Nanobody design against a Bdellovibrionales thioesterase

The site on this thioesterase, from an unclassified Bdellovibrionales, posed a problem of mixed chemistry. Its largely helical surface set tryptophan, leucine and isoleucine among glutamines and charged side chains, so a binder had to cover greasy groups without stranding polar ones away from water. The starting binder was a nanobody (VHH) of 116 residues.

Target sequence: MSKHQKHIWHFTVLEDHLDSFSHMNHATYLQLFEQARWELVTERGYGLKKILATQIGPTILEAHIHYNRELLLRENITIETECTEYRRKIGKIFQRMINSQGQEAATLEIKLGLFDLKTRKLIAPTNEWLHAIDAESL

Starting nanobody: QVQLQESGGGLVQAGGSLRLSCAASGNTFGLNIMGWYRQAPGKEREFVAGIIGRFTEYADSVKGRFTISRDNAKNTVYLQMNSLKPEDTAVYYCAAIDSIVGEHYWGQGTQVTVSS

Predicted complex (target, then binder):
């Protein structure tokens, strides 16, 4: 039974998200999903300040993305972010991009871990990191 | 392997503006986190602002006055400093993390002096 809650981040589709055919570039989807993850961890104390000071931060190990629906200019989009599992050194995050009609426009599954940049090793999650991704009860 | 060069510091009156630049050179492929720190005389170096991709973060003391931005084509990060106050007087250091090779880089610093 999951004991964590989903994080919600909103953005509006703007011209700089779209190419000349009014399509969002595949890399832009990943950038917006990434921004949602940064919003989550930063509001919970593990943002760029923390990482720059400690040199301990997340690293992506696997990413699996599905592109289901196009996103429209000026559409209000919701990104849901949820840590679904954290086993030993590896966490799993699931994200959904939901369009203004409540339809799933894209999904992203991520495996990640906490990386110590000074030793160049994946490490066990710290309490601060587990708090930041809302995985303390997992 | 990576060198960070700050520029744009100087003397400015309170209420004025400055724009700092930090150009990264060398093997910059894996640089993804960049930011600014500052150190006032007799104080510890403190975080000012950071950027990764589209995400930015600011220290509370500079929110609404400072803006960090990045030009990936030039491998340059900027700090636009508006509504400067005497307490903003410090040496400003550029910082960067190369997340691929796990390296942390600092620039040499640039002096910003805000007179009343």
């Amino acid at each position: 039974m999951s004991k964590h809650q989903k994080h919600i981040w909103h953005f509006t589709v703007l011209e700089d998200h779209l190419d000349s055919f009014s399509h969002m570039n595949h890399a832009t989807y990943l950038q917006l999903f990434e921004q949602a993850r940064w919003e989550l961890v930063t509001e919970r104390g593990y943002g760029l300040k923390k990482i720059l000071a400690t040199q301990i931060g997340p690293t992506i190990l696997e990413a699996h993305i599905h592109y289901n629906r196009e996103l429209l200019l000026r559409e209000n989009i919701t990104i849901e972010t949820e840590c679904t599992e954290y086993r030993r050194k590896i966490g799993k995050i699931f994200q959904r991009m939901i369009n203004s009609q409540g339809q799933e426009a894209a999904t992203l599954e991520i495996k990640l871990g906490l990386f110590d940049l000074k030793t160049r090793k994946l490490i066990a999650p710290t309490n601060e990191w587990l708090h930041a991704i809302d995985a303390e009860s997992l | 392997q990576v060198q960070l060069q700050e520029s744009g510091g100087g003397l400015v009156q309170a209420g004025g503006s400055l724009r700092l630049s930090c150009a990264a050179s060398g093997n910059t492929f894996g640089l993804n986190i960049m930011g600014w720190y500052r150190q006032a005389p007799g104080k510890e170096r403190e975080f000012v602002a950071g950027i990764i991709g589209r995400f930015t973060e600011y220290a509370d003391s500079v929110k609404g006055r400072f803006t960090i931005s990045r030009d990936n084509a030039k491998n340059t990060v900027y700090l636009q400093m508006n509504s400067l106050k005497p307490e903003d007087t410090a040496v400003y250091y550029c910082a960067a993390i190369d997340s691929i090779v796990g390296e942390h880089y600092w620039g040499q610093g640039t002096q910003v002096t805000v007179s009343s």

Residues were numbered sequentially along each chain, not by an antibody scheme. Every structure and outcome here was a computed view of the interface, with nothing measured at the bench. Each round made one or two swaps in the current lead, the best design up to that point, and was judged against it.

1. The R54K variant was predicted to bind the target about as well as the starting design. Arg54, in the binder's CDR2, had formed a hydrogen bond to target Gln31, whereas lysine only grazed target Gln31 and Gln35. That bond apparently mattered little in this setting, at least while the positive charge was retained. The starting design remained the current lead.

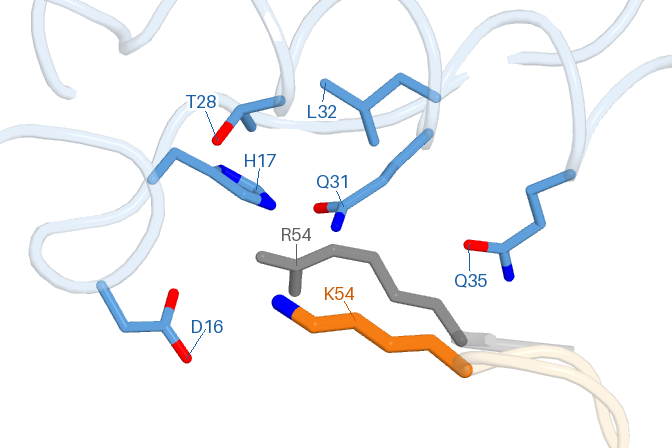
R54K near target Gln31 and Gln35, with the old side chain in gray, the new one in orange and target residues in blue. Here and below, any dashes link polar atoms that lie close in one sampled model; the discussion ignores those that don't recur across predictions.

2. F55L in CDR2 with V101S in CDR3 likely disfavored complex formation, by prediction. Binder Phe55 had lain against target Gln35, Trp38, Glu39, Thr42 and Leu48, and leucine kept only Trp38, Glu39 and Thr42. The backbone hydrogen bond from binder position 101 moved from target Arg120 to Thr59. The nanobody shifted, gaining a hydrogen bond from its Ser99 to target Glu34 and losing the one from its Arg54 to target Gln31. This round could not separate the two swaps, and neither was kept.

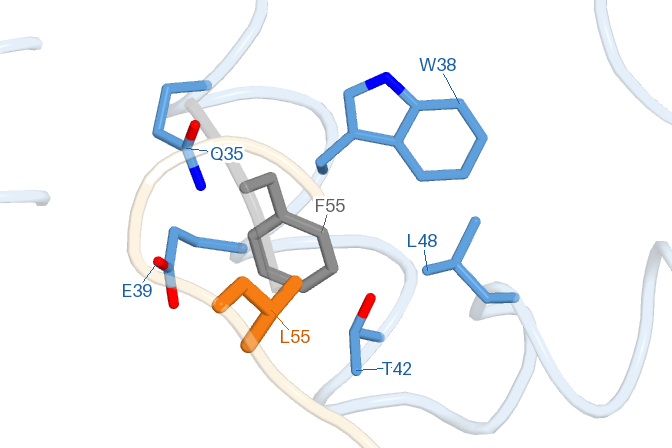
F55L with target Gln35, Trp38, Glu39, Thr42 and Leu48.

3. F55L alone was classified as reducing predicted affinity. Of the phenylalanine's partners, leucine retained only target Thr42. The nanobody again moved, and its Ile33 left target Leu52 for Trp38. The swap was thus harmful by itself, probably because a smaller, branched side chain could not span the helical surface as a flat ring did. Phe55 stayed.

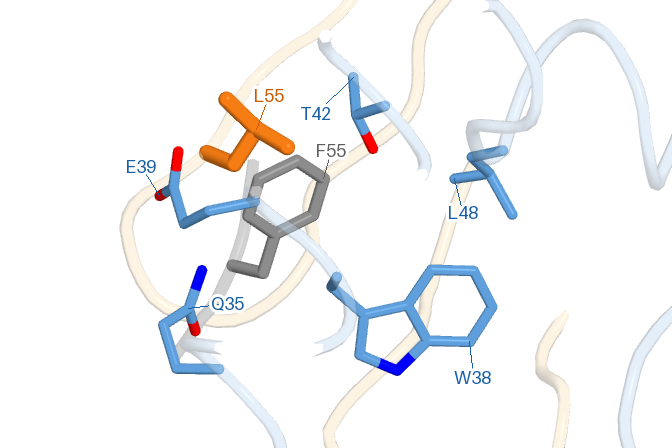
F55L as a single swap, beside target Gln35, Trp38, Glu39, Thr42 and Leu48.

4. The predicted consequence of I52Y, in CDR2, was strengthened binding. Tyrosine rested on target Trp38 and Leu48, just as isoleucine had. Elsewhere, binder Ile97 exchanged target Leu117 for Gln55, and binder Phe55 lost touch with target Glu39. An aromatic ring may have filled the space by the tryptophan and leucine more fully, although the unchanged partners left the gain without a clear explanation. This variant became the current lead.

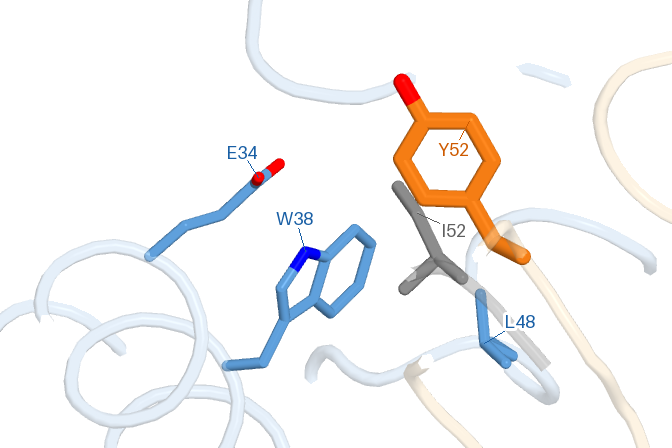
I52Y with target Glu34, Trp38 and Leu48.

5. As a result of M34S in CDR1 and G53R in CDR2, computed affinity increased. Binder residue 34 only brushed target Leu52, whether as methionine or serine. Binder Gly53 had made no lasting contact, but arginine formed a salt bridge with target Glu34. The neighboring binder Arg54 also paired with Glu34 and gained a hydrogen bond to the backbone of target Gln31. Positive charge gathered around that carboxylate seemed the likelier source of the gain, though neither swap was tested alone. Both were carried forward.

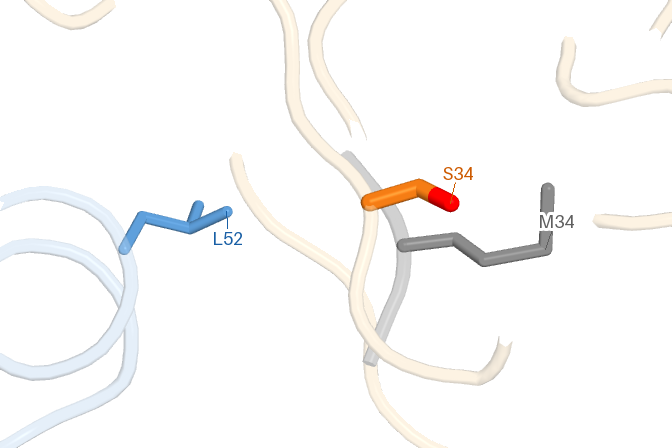
M34S beside target Leu52.

6. The I97L variant was expected to bind about as well as the current lead. Binder Ile97, in CDR3, had contacted target Leu52 and Gln55. Leucine kept these and reached target Ile51 and Leu117 too, while binder His104 gained a hydrogen bond to target Gln55. The added contacts brought no evident advantage, suggesting that either aliphatic shape served this patch. Ile97 was retained.

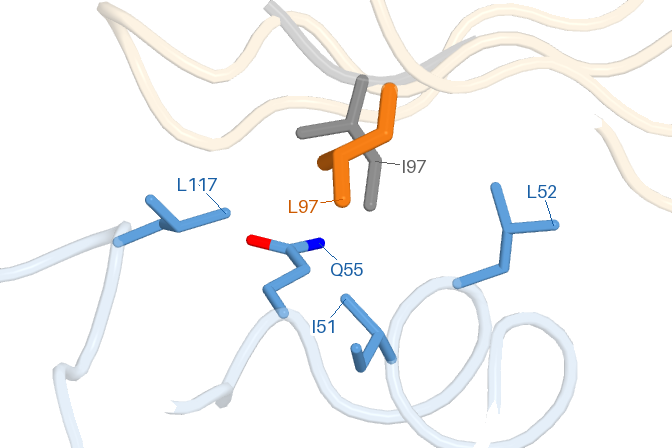
I97L among target Ile51, Leu52, Gln55 and Leu117.

7. G102W with E103H, both in CDR3, was predicted to disfavor complex formation strongly. Both original residues had only skimmed the target. The tryptophan pressed against target Ile51 and Leu117 and hydrogen-bonded to the backbone of target Pro58, while the histidine scarcely reached target Arg120. The nanobody changed position, and although its Tyr52 gained a hydrogen bond to target Glu34, its Arg54 lost hold of both Glu34 and Gln31. Making room for the bulky indole may have cost more across the interface than it earned locally. The pair was dropped.

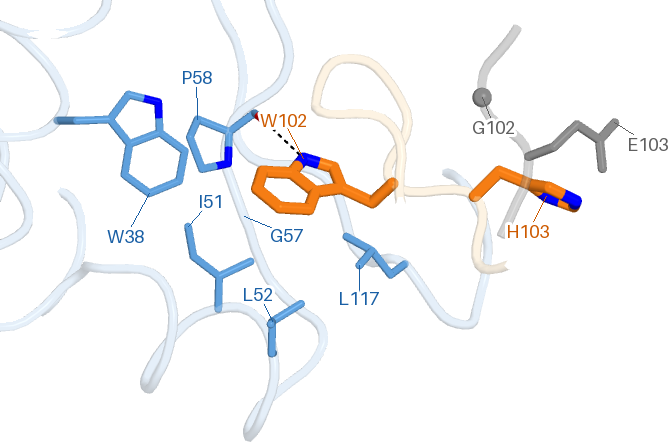
G102W and E103H, with the old binder laid onto the new pose, near target Ile51, Pro58 and Leu117.

8. E57W, in CDR2, was classified as sharply reducing predicted affinity. Binder Glu57 had nestled against target Thr42, Gly47, Leu48 and Lys49, with hydrogen bonds to the backbone of the last two. With tryptophan, the nanobody could not be placed reliably, so there were no new contacts to interpret. A carboxylate is well suited to accepting bonds from backbone amides near the start of a helix, and an indole presumably could neither do that nor fit the space. Glu57 stayed.

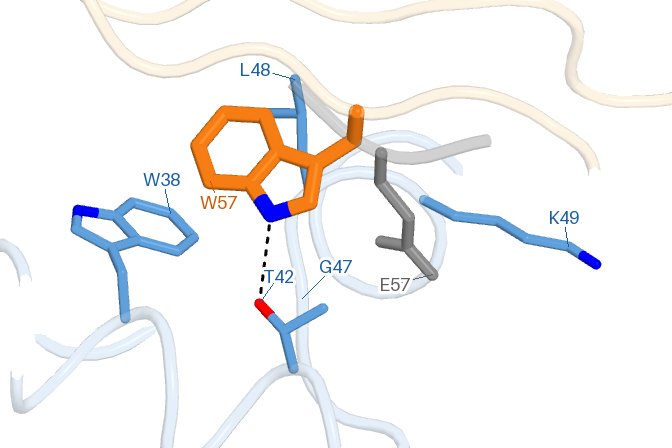
E57W with target Trp38, Thr42, Gly47, Leu48 and Lys49.

9. The modelled consequence of E57H with G102Y was greatly weakened binding. Histidine replaced the binder carboxylate that had gripped the backbone of target Leu48 and Lys49. Tyrosine added bulk where the binder's glycine had lightly touched target Gln55, Leu117 and Lys118. No trustworthy arrangement of the complex emerged. Both positions had figured in earlier setbacks, so either swap could have contributed, and neither was adopted.

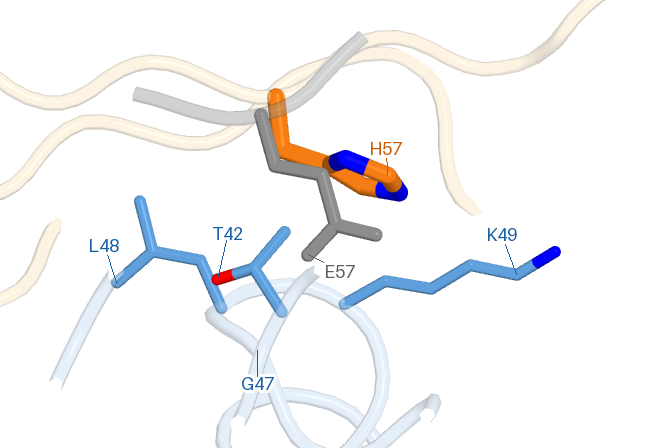
E57H with target Thr42, Gly47, Leu48 and Lys49.

10. With I100R, in CDR3, predicted affinity held. Binder residue 100 hydrogen-bonded to target Arg120 through its own backbone both before and after the swap. A main-chain contact can be indifferent to the side chain, which probably explained why so large a chemical change made so little difference. The current lead kept Ile100.

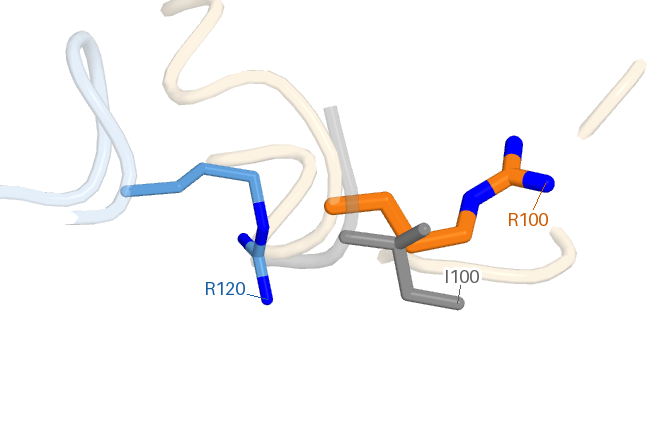
I100R beside target Arg120.

11. The variant carrying I33L and E57Y was predicted to bind the target far worse. Binder Ile33, in CDR1, had leaned on target Leu52, and binder Glu57 had held the backbone of target Leu48 and Lys49. The variant had no dependable placement on the target. The part played by I33L was unresolved, but tryptophan, histidine and tyrosine at position 57 had now all accompanied the same result, pointing to the lost glutamate as a shared cause. Both swaps were discarded.

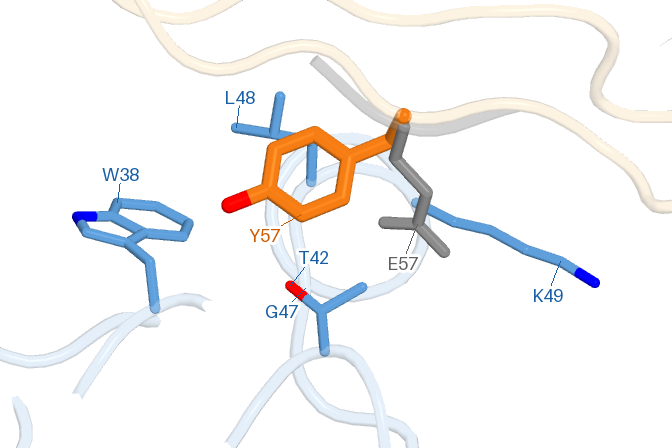
E57Y, with the variant laid onto the earlier design's pose, near target Thr42, Gly47, Leu48 and Lys49.

12. I51L in CDR2 with I97R in CDR3 heavily disfavored complex formation in the prediction. Binder residue 51 was only in glancing contact with target Leu48 in either form. Arginine at binder position 97 kept target Leu52 and Gln55 as partners, added Leu117 and hydrogen-bonded to Gln55. However, binder Ser99 came away from target Leu117, and binder Ile100 lost its backbone bond to target Arg120. A charge among leucines may have been costly to bury and unsettled the loop, though it was not tested alone. The current lead was unchanged.

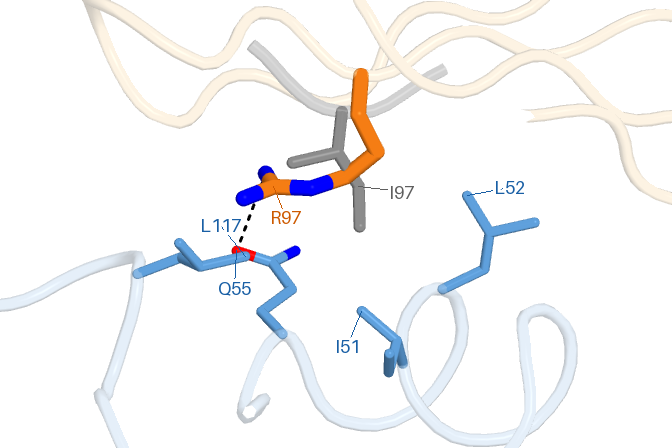
I97R among target Ile51, Leu52, Gln55 and Leu117.

13. G35Y in CDR1 with F55M in CDR2 was classified as greatly reducing computed affinity. Tyrosine settled against target Leu52, which glycine had hardly reached. Binder Phe55 had covered target Glu34, Gln35 and Trp38, but methionine kept only Trp38. The nanobody shifted, and its Arg54 parted from target Gln31 and Glu34. This echoed the loss of the ring in F55L, although the new tyrosine could also have displaced the binder. Neither swap was kept.

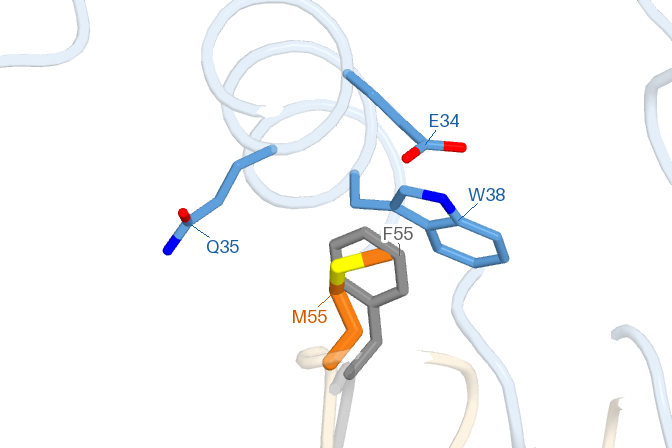
F55M with target Glu34, Gln35 and Trp38.

14. The expected consequence of V101T with H104V, both in CDR3, was strengthened binding. Binder residue 101 stayed peripheral, grazing target Leu117 as valine and also Lys118 as threonine. Valine at binder position 104 gave up the histidine's hydrogen bond to the backbone of target Leu52 but still lay against target Gln55. Binder Ile97 gained contact with target Ile51, while binder Ser99 lost target Leu117. The loop may have seated more comfortably, but the contacts did not clearly account for the gain. Both swaps entered the current lead.

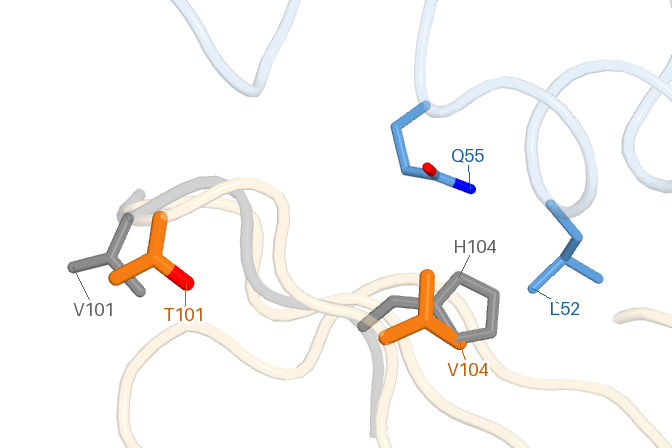
H104V and V101T with target Leu52 and Gln55.

15. As a result of I97K and S99N, both in CDR3, predicted affinity decreased steeply. Binder Ile97 had fitted against target Ile51, Leu52 and Gln55. Lysine kept the packing with Leu52 and hydrogen-bonded to the backbone of target Ile51 and Thr54. Asparagine lacked the backbone bond that binder Ser99 had made to target Arg120, and binder Val104 lost target Gln55. As with arginine, new polar bonds seemed a poor exchange for an aliphatic side chain at position 97, though S99N may have shared the blame. The pair was set aside.

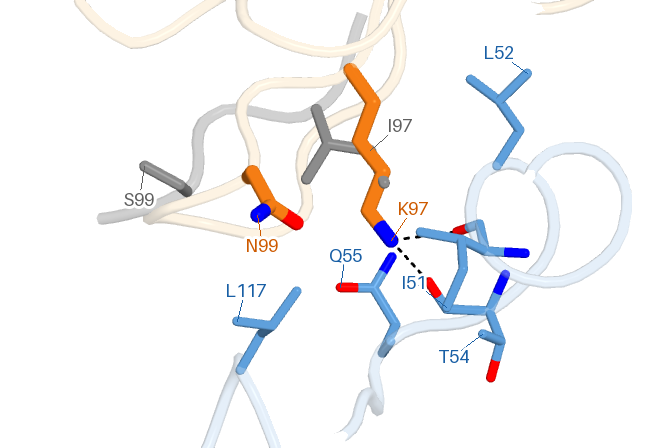
I97K and S99N with target Ile51, Leu52, Thr54, Gln55 and Leu117.

The best design overall came from round 14 and carried M34S, I52Y, G53R, V101T and H104V. It was predicted to bind far better than the starting nanobody, and its interface was modelled with confidence.

Final nanobody: QVQLQESGGGLVQAGGSLRLSCAASGNTFGLNISGWYRQAPGKEREFVAGIYRRFTEYADSVKGRFTISRDNAKNTVYLQMNSLKPEDTAVYYCAAIDSITGEVYWGQGTQVTVSS

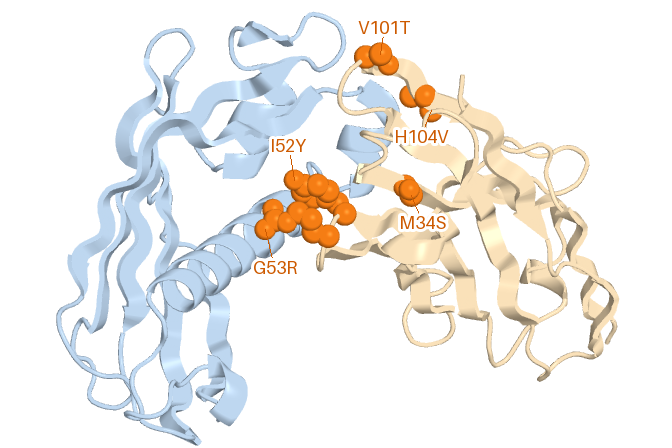
The whole final complex, with the target in pale blue, the binder in pale orange and side chains that differ from the start as orange spheres.

Against this target, the predictions favored an interface centered on CDR2. They preferred glutamate at binder position 57, bonded to the backbone of target Leu48 and Lys49, and aromatic rings at binder positions 52 and 55, around target Trp38. Arginines at binder positions 53 and 54 complemented target Glu34, an arrangement that arrived together with Ser34 in the binder.

Along the rest of the site, the favored binder covered target Leu52 with Ile33 and an aliphatic residue at position 97, either isoleucine or leucine. Its Phe47 met target Lys49, its Val104 met target Gln55, and its backbone at positions 99 and 100 engaged target Arg120. The predictions argued against replacing binder Glu57 with a ring or taking the ring from Phe55. On the evidence of paired swaps only, they also disfavored positive charge at binder position 97 and large aromatics in place of binder Gly35 or Gly102. New local contacts were often poor compensation for those lost when the whole nanobody moved.